# Mutating a minibinder against a mycobacterial ATP-binding protein

The target is an ATP-binding protein from Mycobacterium, or possibly one domain of it.

Target sequence: MTAVSHSHTPTTSLRRVGLADPLTAAGLRHDLGYWLQRVVTPPISATRYADILCSVNEALANCAEHAYDKQPVPGAITLQATYDADRHTVRVCVADHGAWRPPVSDGDDLRGRGLALMQALADRCTVERHPEGTMICLDYDTSPD

Its site is mostly helical. One stretch supplies T47, D51, C54 and E58. Another runs from G112 and R113 through L115, A116, L117, Q119, A120 and L121, then on to A122 in a loop and D123 in a strand.

The binder is a helical miniprotein of 63 residues.

Starting design: SNEERKRNRELIEKAVRAVLLQFGPLTKEEAEKEVKEILKKIGRLEEQAEEDIKEITDRVMSQ

A model of the two together, with the target as the first chain:
Amino acid sequence: MTAVSHSHTPTTSLRRVGLADPLTAAGLRHDLGYWLQRVVTPPISATRYADILCSVNEALANCAEHAYDKQPVPGAITLQATYDADRHTVRVCVADHGAWRPPVSDGDDLRGRGLALMQALADRCTVERHPEGTMICLDYDTSPD
Amino acid sequence: SNEERKRNRELIEKAVRAVLLQFGPLTKEEAEKEVKEILKKIGRLEEQAEEDIKEITDRVMSQ
């Protein structure tokens, strides 16, 4: 990665923090979409744009759902996106800071289906789970081919 | 179109592999169901998709 920063007035990164509720999640998704259109060069295809927003929306919905169901006050969601033009890569990470619990796996396949959706649409999907929260990172190749 | 169907088939294959990775051992019918639900959720479950899902799921699970 180059250390040259004079071209990053529209920055190659985006960071947003908000409360984990559906209205905030929608705002974060809008900010991401606007940022992608401004910084990714050449412009990503409409299909790639939709794939990114759809998979990130699934990650955001997972965070917002946790805050609504289990806590009297919503926790925070952090959205962080980076664009590496030299490698043609967009990375979007979504983190919550709620109390982590293991998935209620046996009776609820929504998380598995959500993860499969993210895995299908992104080029790489990683999930890091900690007692202090969960972070999902999605990588997308934006090469023109 | 042929190119749209080719792209949709590529998505279907990625979805099959993702479903098998995330859910572990599934029957062919179970994998097809999960792939169908993903395509439905993202608005890409088209008339020809069901035929392609069956073909691609069978191919991937036979490997």

Every structure and outcome here comes from computation, with no assay behind it. Each round mutates the parent sequence, meaning the best design so far, and is judged against it.

## Round 1: Q22M

Q: The binder's Q22, in helix 1, rests against the target's L115 and A116 and hydrogen-bonds to Q119. Is Q22M predicted to weaken the interaction?

A: Yes, severely, so the parent stays. The variant cannot be placed reliably on the target. Methionine cannot replace the amide's hydrogen bond, and its long side chain may fit poorly here.

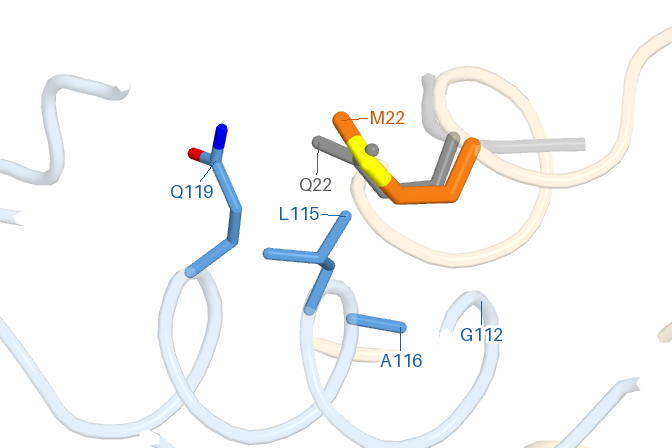
Q22M beside the target's G112, L115, A116 and Q119, with the old side chain gray, the new one orange and target residues blue. The close-ups each come from a single predicted structure, whose polar contacts are dashed; only those that persist from model to model count as bonds in the text.

## Round 2: E37K

Q: In binder helix 2, E37 lies against the target's R113. Would E37K help or hurt the predicted interaction?

A: It hurts, and E37 stays. The lysine still touches R113 but brings a positive charge close to it, so repulsion is the likely cost.

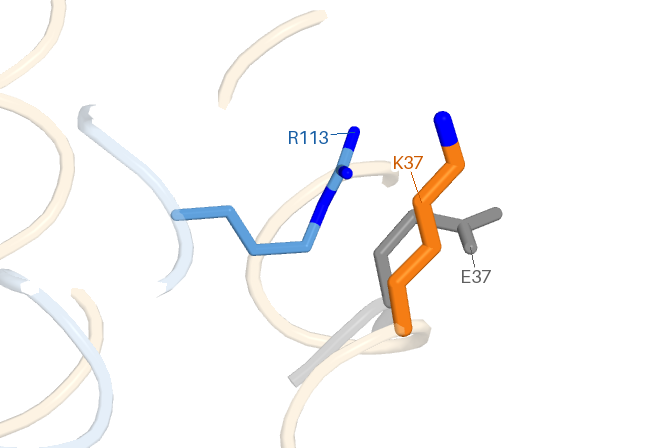
E37K with the target's R113.

## Round 3: L21S and I42V

Q: The binder's L21, in helix 1, only grazes the target's Q119, while I42 in helix 2 nestles against C54, L117 and L121. Does predicted binding rise after L21S and I42V?

A: Yes, it rises, and both mutations enter the parent sequence. S21 still just brushes Q119, and V42 keeps L117 and L121 but leaves C54. A smaller hydrophobic side chain may settle more easily against those leucines, though either mutation could be responsible.

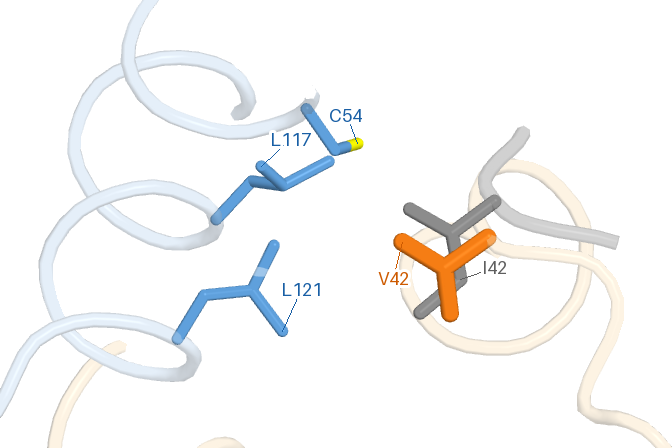
I42V with the target's C54, L117 and L121.

## Round 4: I38V and V42I

Q: In binder helix 2, I38 contacts the target's A116 and L117, and V42 contacts L117 and L121. Would you expect I38V with V42I to be a gain or a loss for binding?

A: Seemingly a large loss, and the parent stands. Both positions keep their partners, so the contacts do not explain it. The pair effectively moves a methyl group one turn along the helix, and the patch around L117 may be sensitive to where that bulk sits.

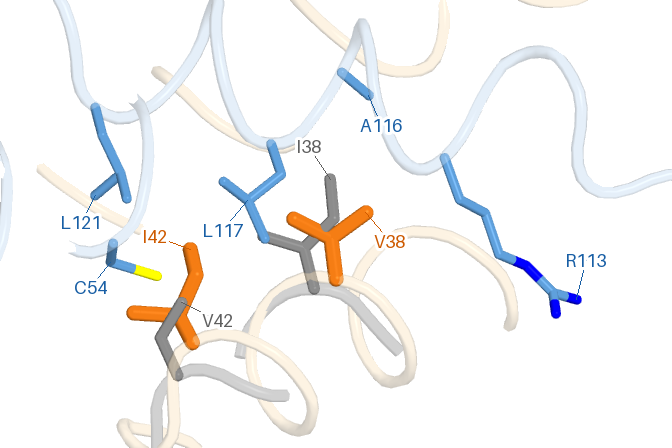
I38V and V42I with the target's C54, R113, A116, L117 and L121.

## Round 5: K14Q and K41H

Q: The binder's K14, in helix 1, touches the target's A120, hydrogen-bonds to the A122 backbone and forms a salt bridge with D123, though it sits near the positive R48. K41, in helix 2, bridges to E58 and leans on L117. Do K14Q and K41H weaken the modelled interaction?

A: Yes, greatly, and both lysines stay. Q14 retains only A120, and H41 only L117. Losing the salt bridges probably outweighs any relief near R48, but we cannot divide the blame between the mutations.

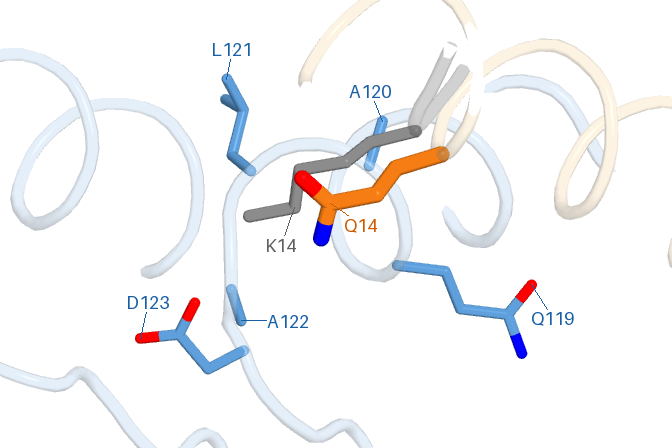
K14Q with the target's Q119, A120, L121, A122 and D123.

## Round 6: R44Q

Q: R44, in the binder loop after helix 2, forms a salt bridge with the target's D51. Would R44Q help or hurt predicted binding?

A: It hurts badly, so R44 remains. No dependable bound arrangement emerges. Glutamine is shorter and uncharged, which suggests that the charge pair with D51 helps hold the binder in place.

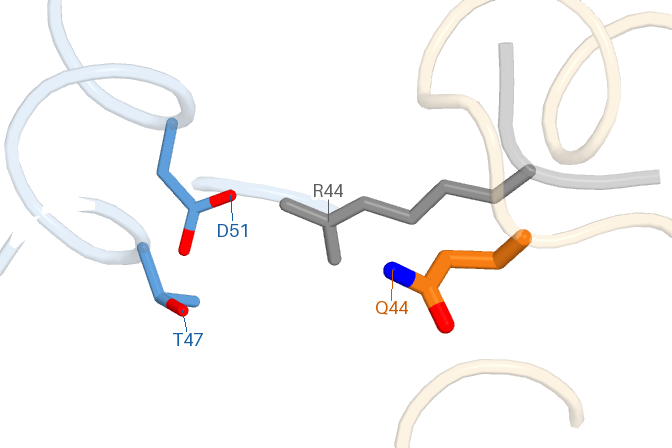
R44Q with the target's T47 and D51.

## Round 7: Q22V

Q: The binder's Q22 still meets the target's L115 and A116 and hydrogen-bonds to Q119. Does computed binding rise after Q22V?

A: Yes, it rises, and V22 joins the parent sequence. Valine gives up the hydrogen bond, keeps L115 and A116, and adds G112. That bond is evidently dispensable, so its loss alone does not explain round 1. A compact, branched hydrophobic group probably fits this shallow surface better than the longer glutamine or methionine.

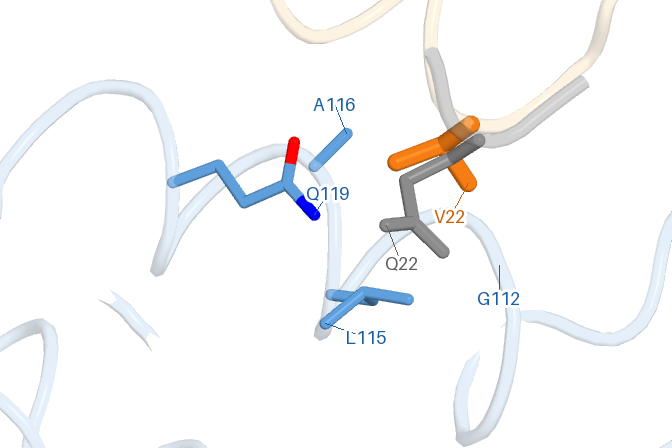
Q22V with the target's G112, L115, A116 and Q119.

## Round 8: R44V

Q: The binder's R44 pairs with the target's D51. In your view, is R44V a predicted gain or loss?

A: Apparently a heavy loss, and the parent is unchanged. The complex no longer takes a trustworthy shape. Valine, like glutamine, offers the aspartate no positive charge, which again points to the salt bridge.

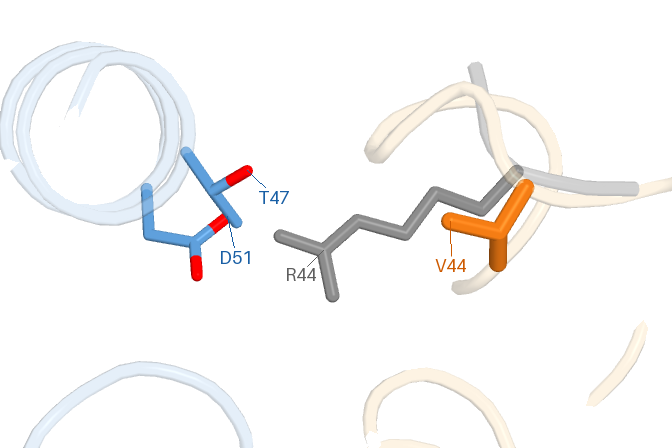
R44V, overlaid on the parent's pose, with the target's T47 and D51.

## Round 9: K14W

Q: In the current parent, K14 lies against the target's A120 and bridges to D123. Is K14W expected to weaken the interaction?

A: Yes, sharply, so K14 stays. The binder's position becomes uncertain. Tryptophan removes the charge that complements D123, and its rigid rings may be hard to accommodate beside A120.

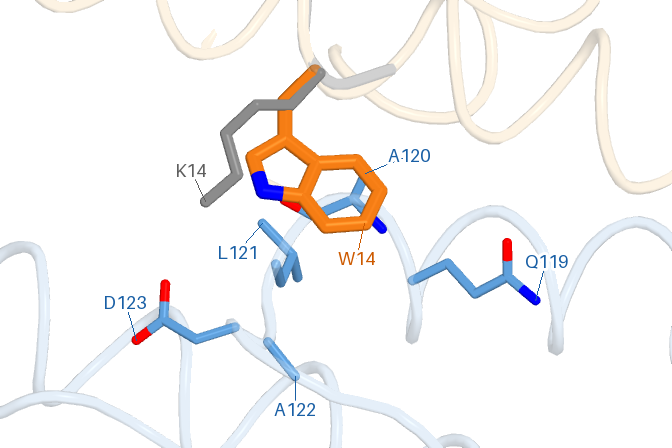
K14W, overlaid on the parent's pose, with the target's A120, Q119, L121, A122 and D123.

## Round 10: A18V

Q: A18, in binder helix 1, sits against the target's A116, Q119 and A120. Would A18V help or hurt the modelled interaction?

A: It hurts a great deal, and alanine is kept. V18 touches A116 and Q119 but loses A120. Elsewhere the binder's L11 gains contact with L121, while K14 loses its bridge to D123. The extra bulk probably shifts helix 1 where it approaches the target closely.

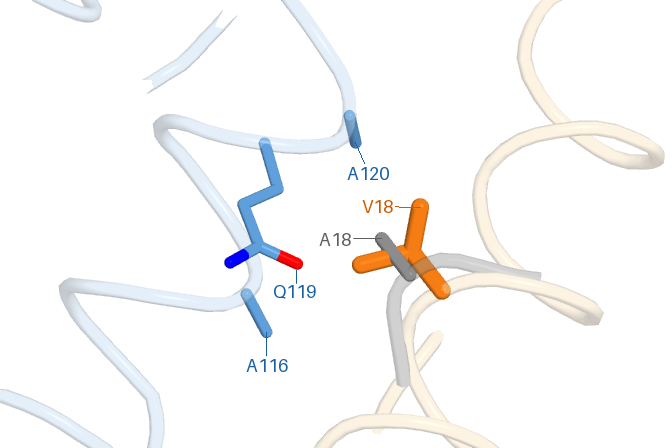
A18V with the target's A116, Q119 and A120.

## Round 11: A15M

Q: The binder's A15, also in helix 1, makes only glancing contact with the target's A120. Does predicted binding rise after A15M?

A: No, it falls, and A15 stays. Methionine reaches L117 and A120, and the binder's E37 and I38 gain contact with R113. However, I38 leaves A116, and the salt bridges from K14 to D123 and K41 to E58 disappear. The larger side chain seems to win local contact by displacing more valuable interactions.

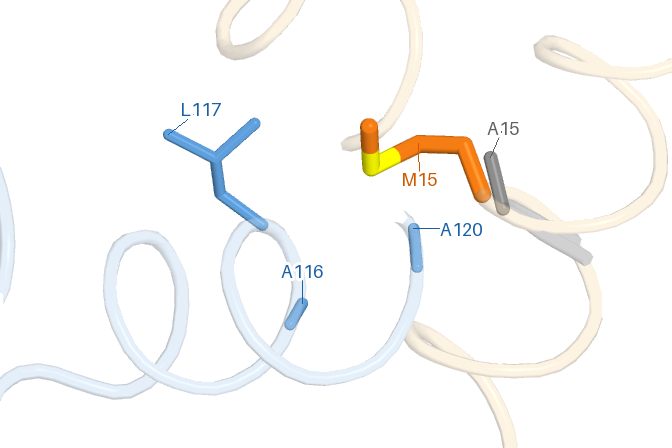
A15M with the target's A116, L117 and A120.

## Round 12: K14R and R44K

Q: The binder's K14 touches the target's A120 and pairs with D123, while R44 pairs with D51. Would you call K14R with R44K a gain or a loss for predicted binding?

A: Seemingly a major loss, so neither is adopted. No reliable docking is found, although both positions remain positive. Lysine and arginine differ in reach and hydrogen-bonding geometry, so at least one position appears to need more than the charge alone.

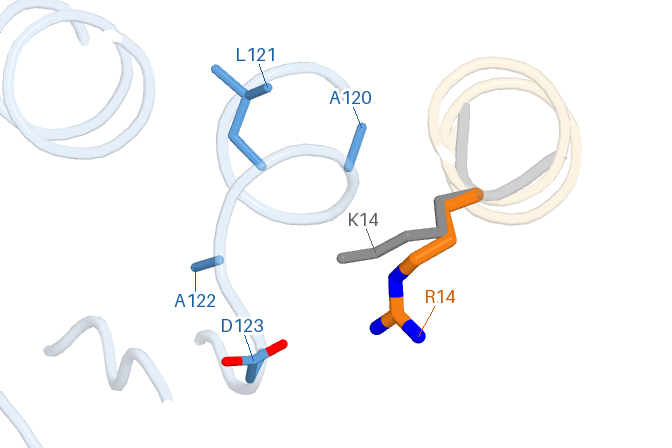
K14R, overlaid on the parent's pose, with the target's A120, L121, A122 and D123.

## Round 13: A18T

Q: The binder's A18 faces the target's A116, Q119 and A120. Does A18T weaken the computed interaction?

A: Yes, by a wide margin, and the parent holds. Threonine keeps the same partners, so the contacts alone give no explanation. Like valine, it branches next to the backbone, which suits helices less well and may crowd this close approach.

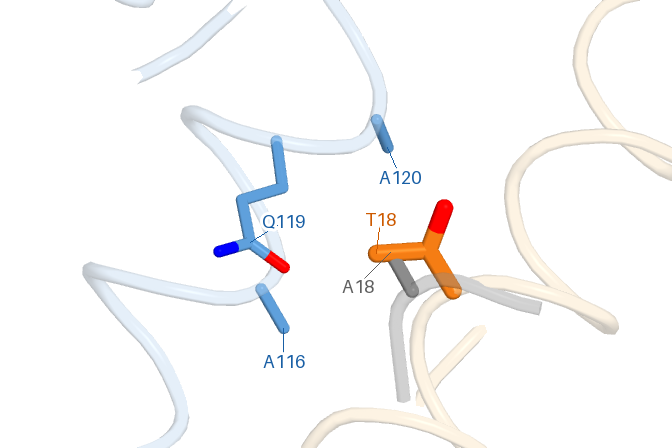
A18T with the target's A116, Q119 and A120.

## Round 14: V22Q and T57V

Q: The binder's V22 covers the target's G112, L115 and A116, while T57 in helix 3 has no lasting contact with the target. Would V22Q with T57V help or hurt predicted binding?

A: They hurt considerably, and both are dropped. Q22 keeps valine's partners and regains contact and a hydrogen bond with Q119, but the binder's A18 loses A120. V57 stays off the interface. The result agrees with round 7's preference for valine, though T57V could contribute through the binder's fold.

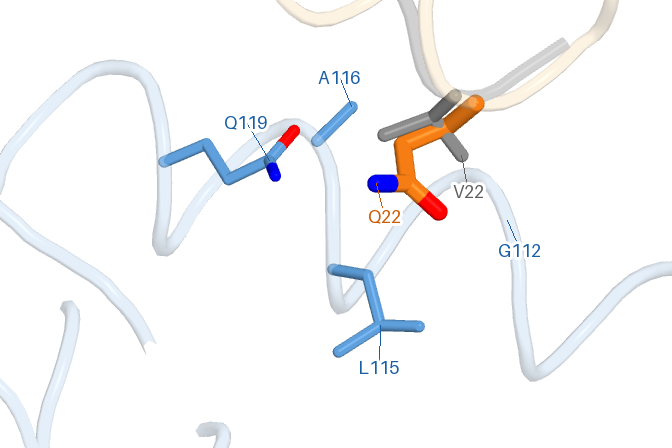
V22Q with the target's G112, L115, A116 and Q119.

## Round 15: K41R

Q: The binder's K41 bridges to the target's E58 and rests on L117. Does modelled binding rise after K41R?

A: No, it stays about flat, and the parent keeps K41. Arginine preserves both interactions. Either long, positive side chain seems able to lie along the leucine and reach the glutamate.

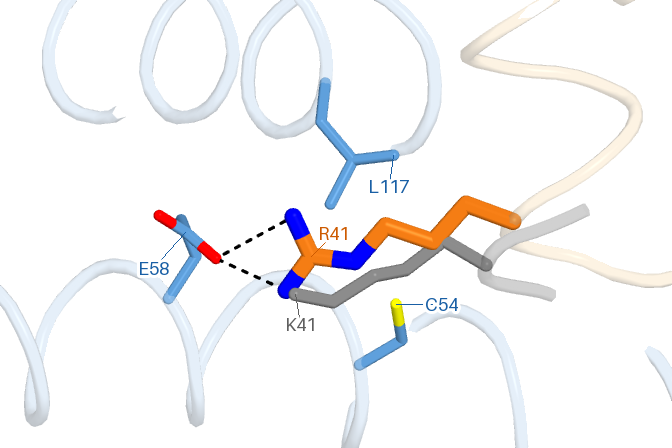
K41R with the target's C54, E58 and L117.

## Round 16: A15M and E34D

Q: The binder's A15 skims the target's A120, and E34 in helix 2 forms a salt bridge with R113. Do you expect A15M with E34D to be a gain or a loss for binding?

A: Apparently a steep loss, leaving the parent as it is. The variant has no convincing placement on the target. A15M alone does less damage, so E34D probably adds to it, perhaps because aspartate is too short to reach R113 well. E34D is not tested by itself.

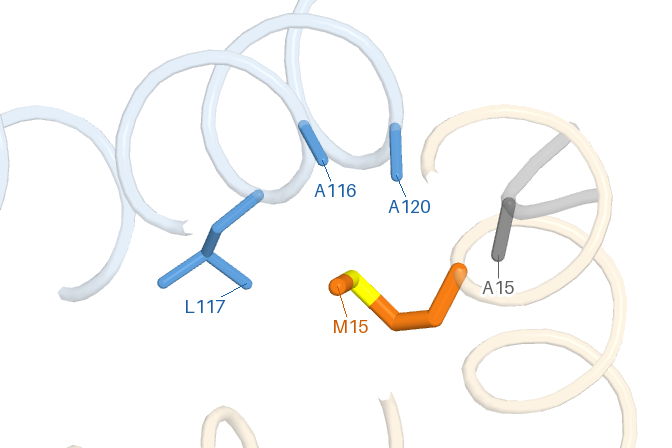
A15M with the target's A116, L117 and A120.

## The final design

The best design is the one from round 7, carrying L21S, Q22V and I42V. It is predicted to bind far better than the start, with a confidently modelled interface.

Final sequence: SNEERKRNRELIEKAVRAVLSVFGPLTKEEAEKEVKEILKKVGRLEEQAEEDIKEITDRVMSQ

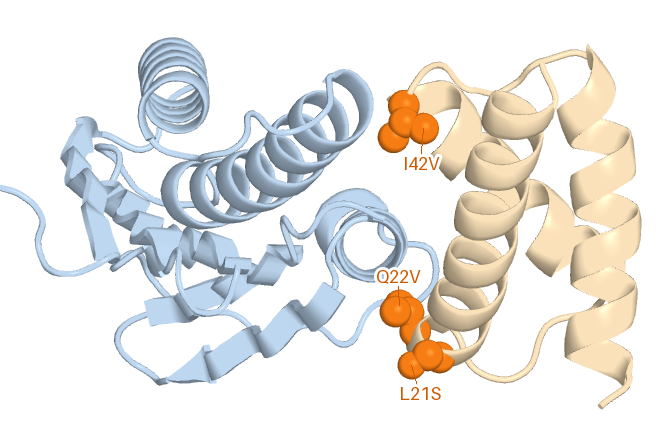
The final complex, with the target pale blue, the binder pale orange and side chains that differ from the start as orange spheres.

## What this target wants

The predictions favor a closely fitted hydrophobic center along the target's helix from G112 to L121. Binder position 18 does best as alanine, opposite A116, Q119 and A120, and position 15 prefers alanine to methionine. Position 22 favors compact valine over G112, L115 and A116. I38 and V42 cover A116, L117 and L121, although their evidence comes from paired mutations. L11 against A120 and F23 against G112 and R113 also contribute contacts but are untested.

Around that center, the predictions favor complementary charges: binder K14 for the target's D123, R44 for D51, lysine or arginine at 41 for E58 and, less certainly, E34 for R113.

They disfavor extra bulk at 15 and 18, long side chains at 22, neutral replacements at 14 and 44, and a positive charge at 37 beside R113. Even charge-preserving swaps deserve caution, and a new contact is a poor trade when it displaces the surrounding salt bridges.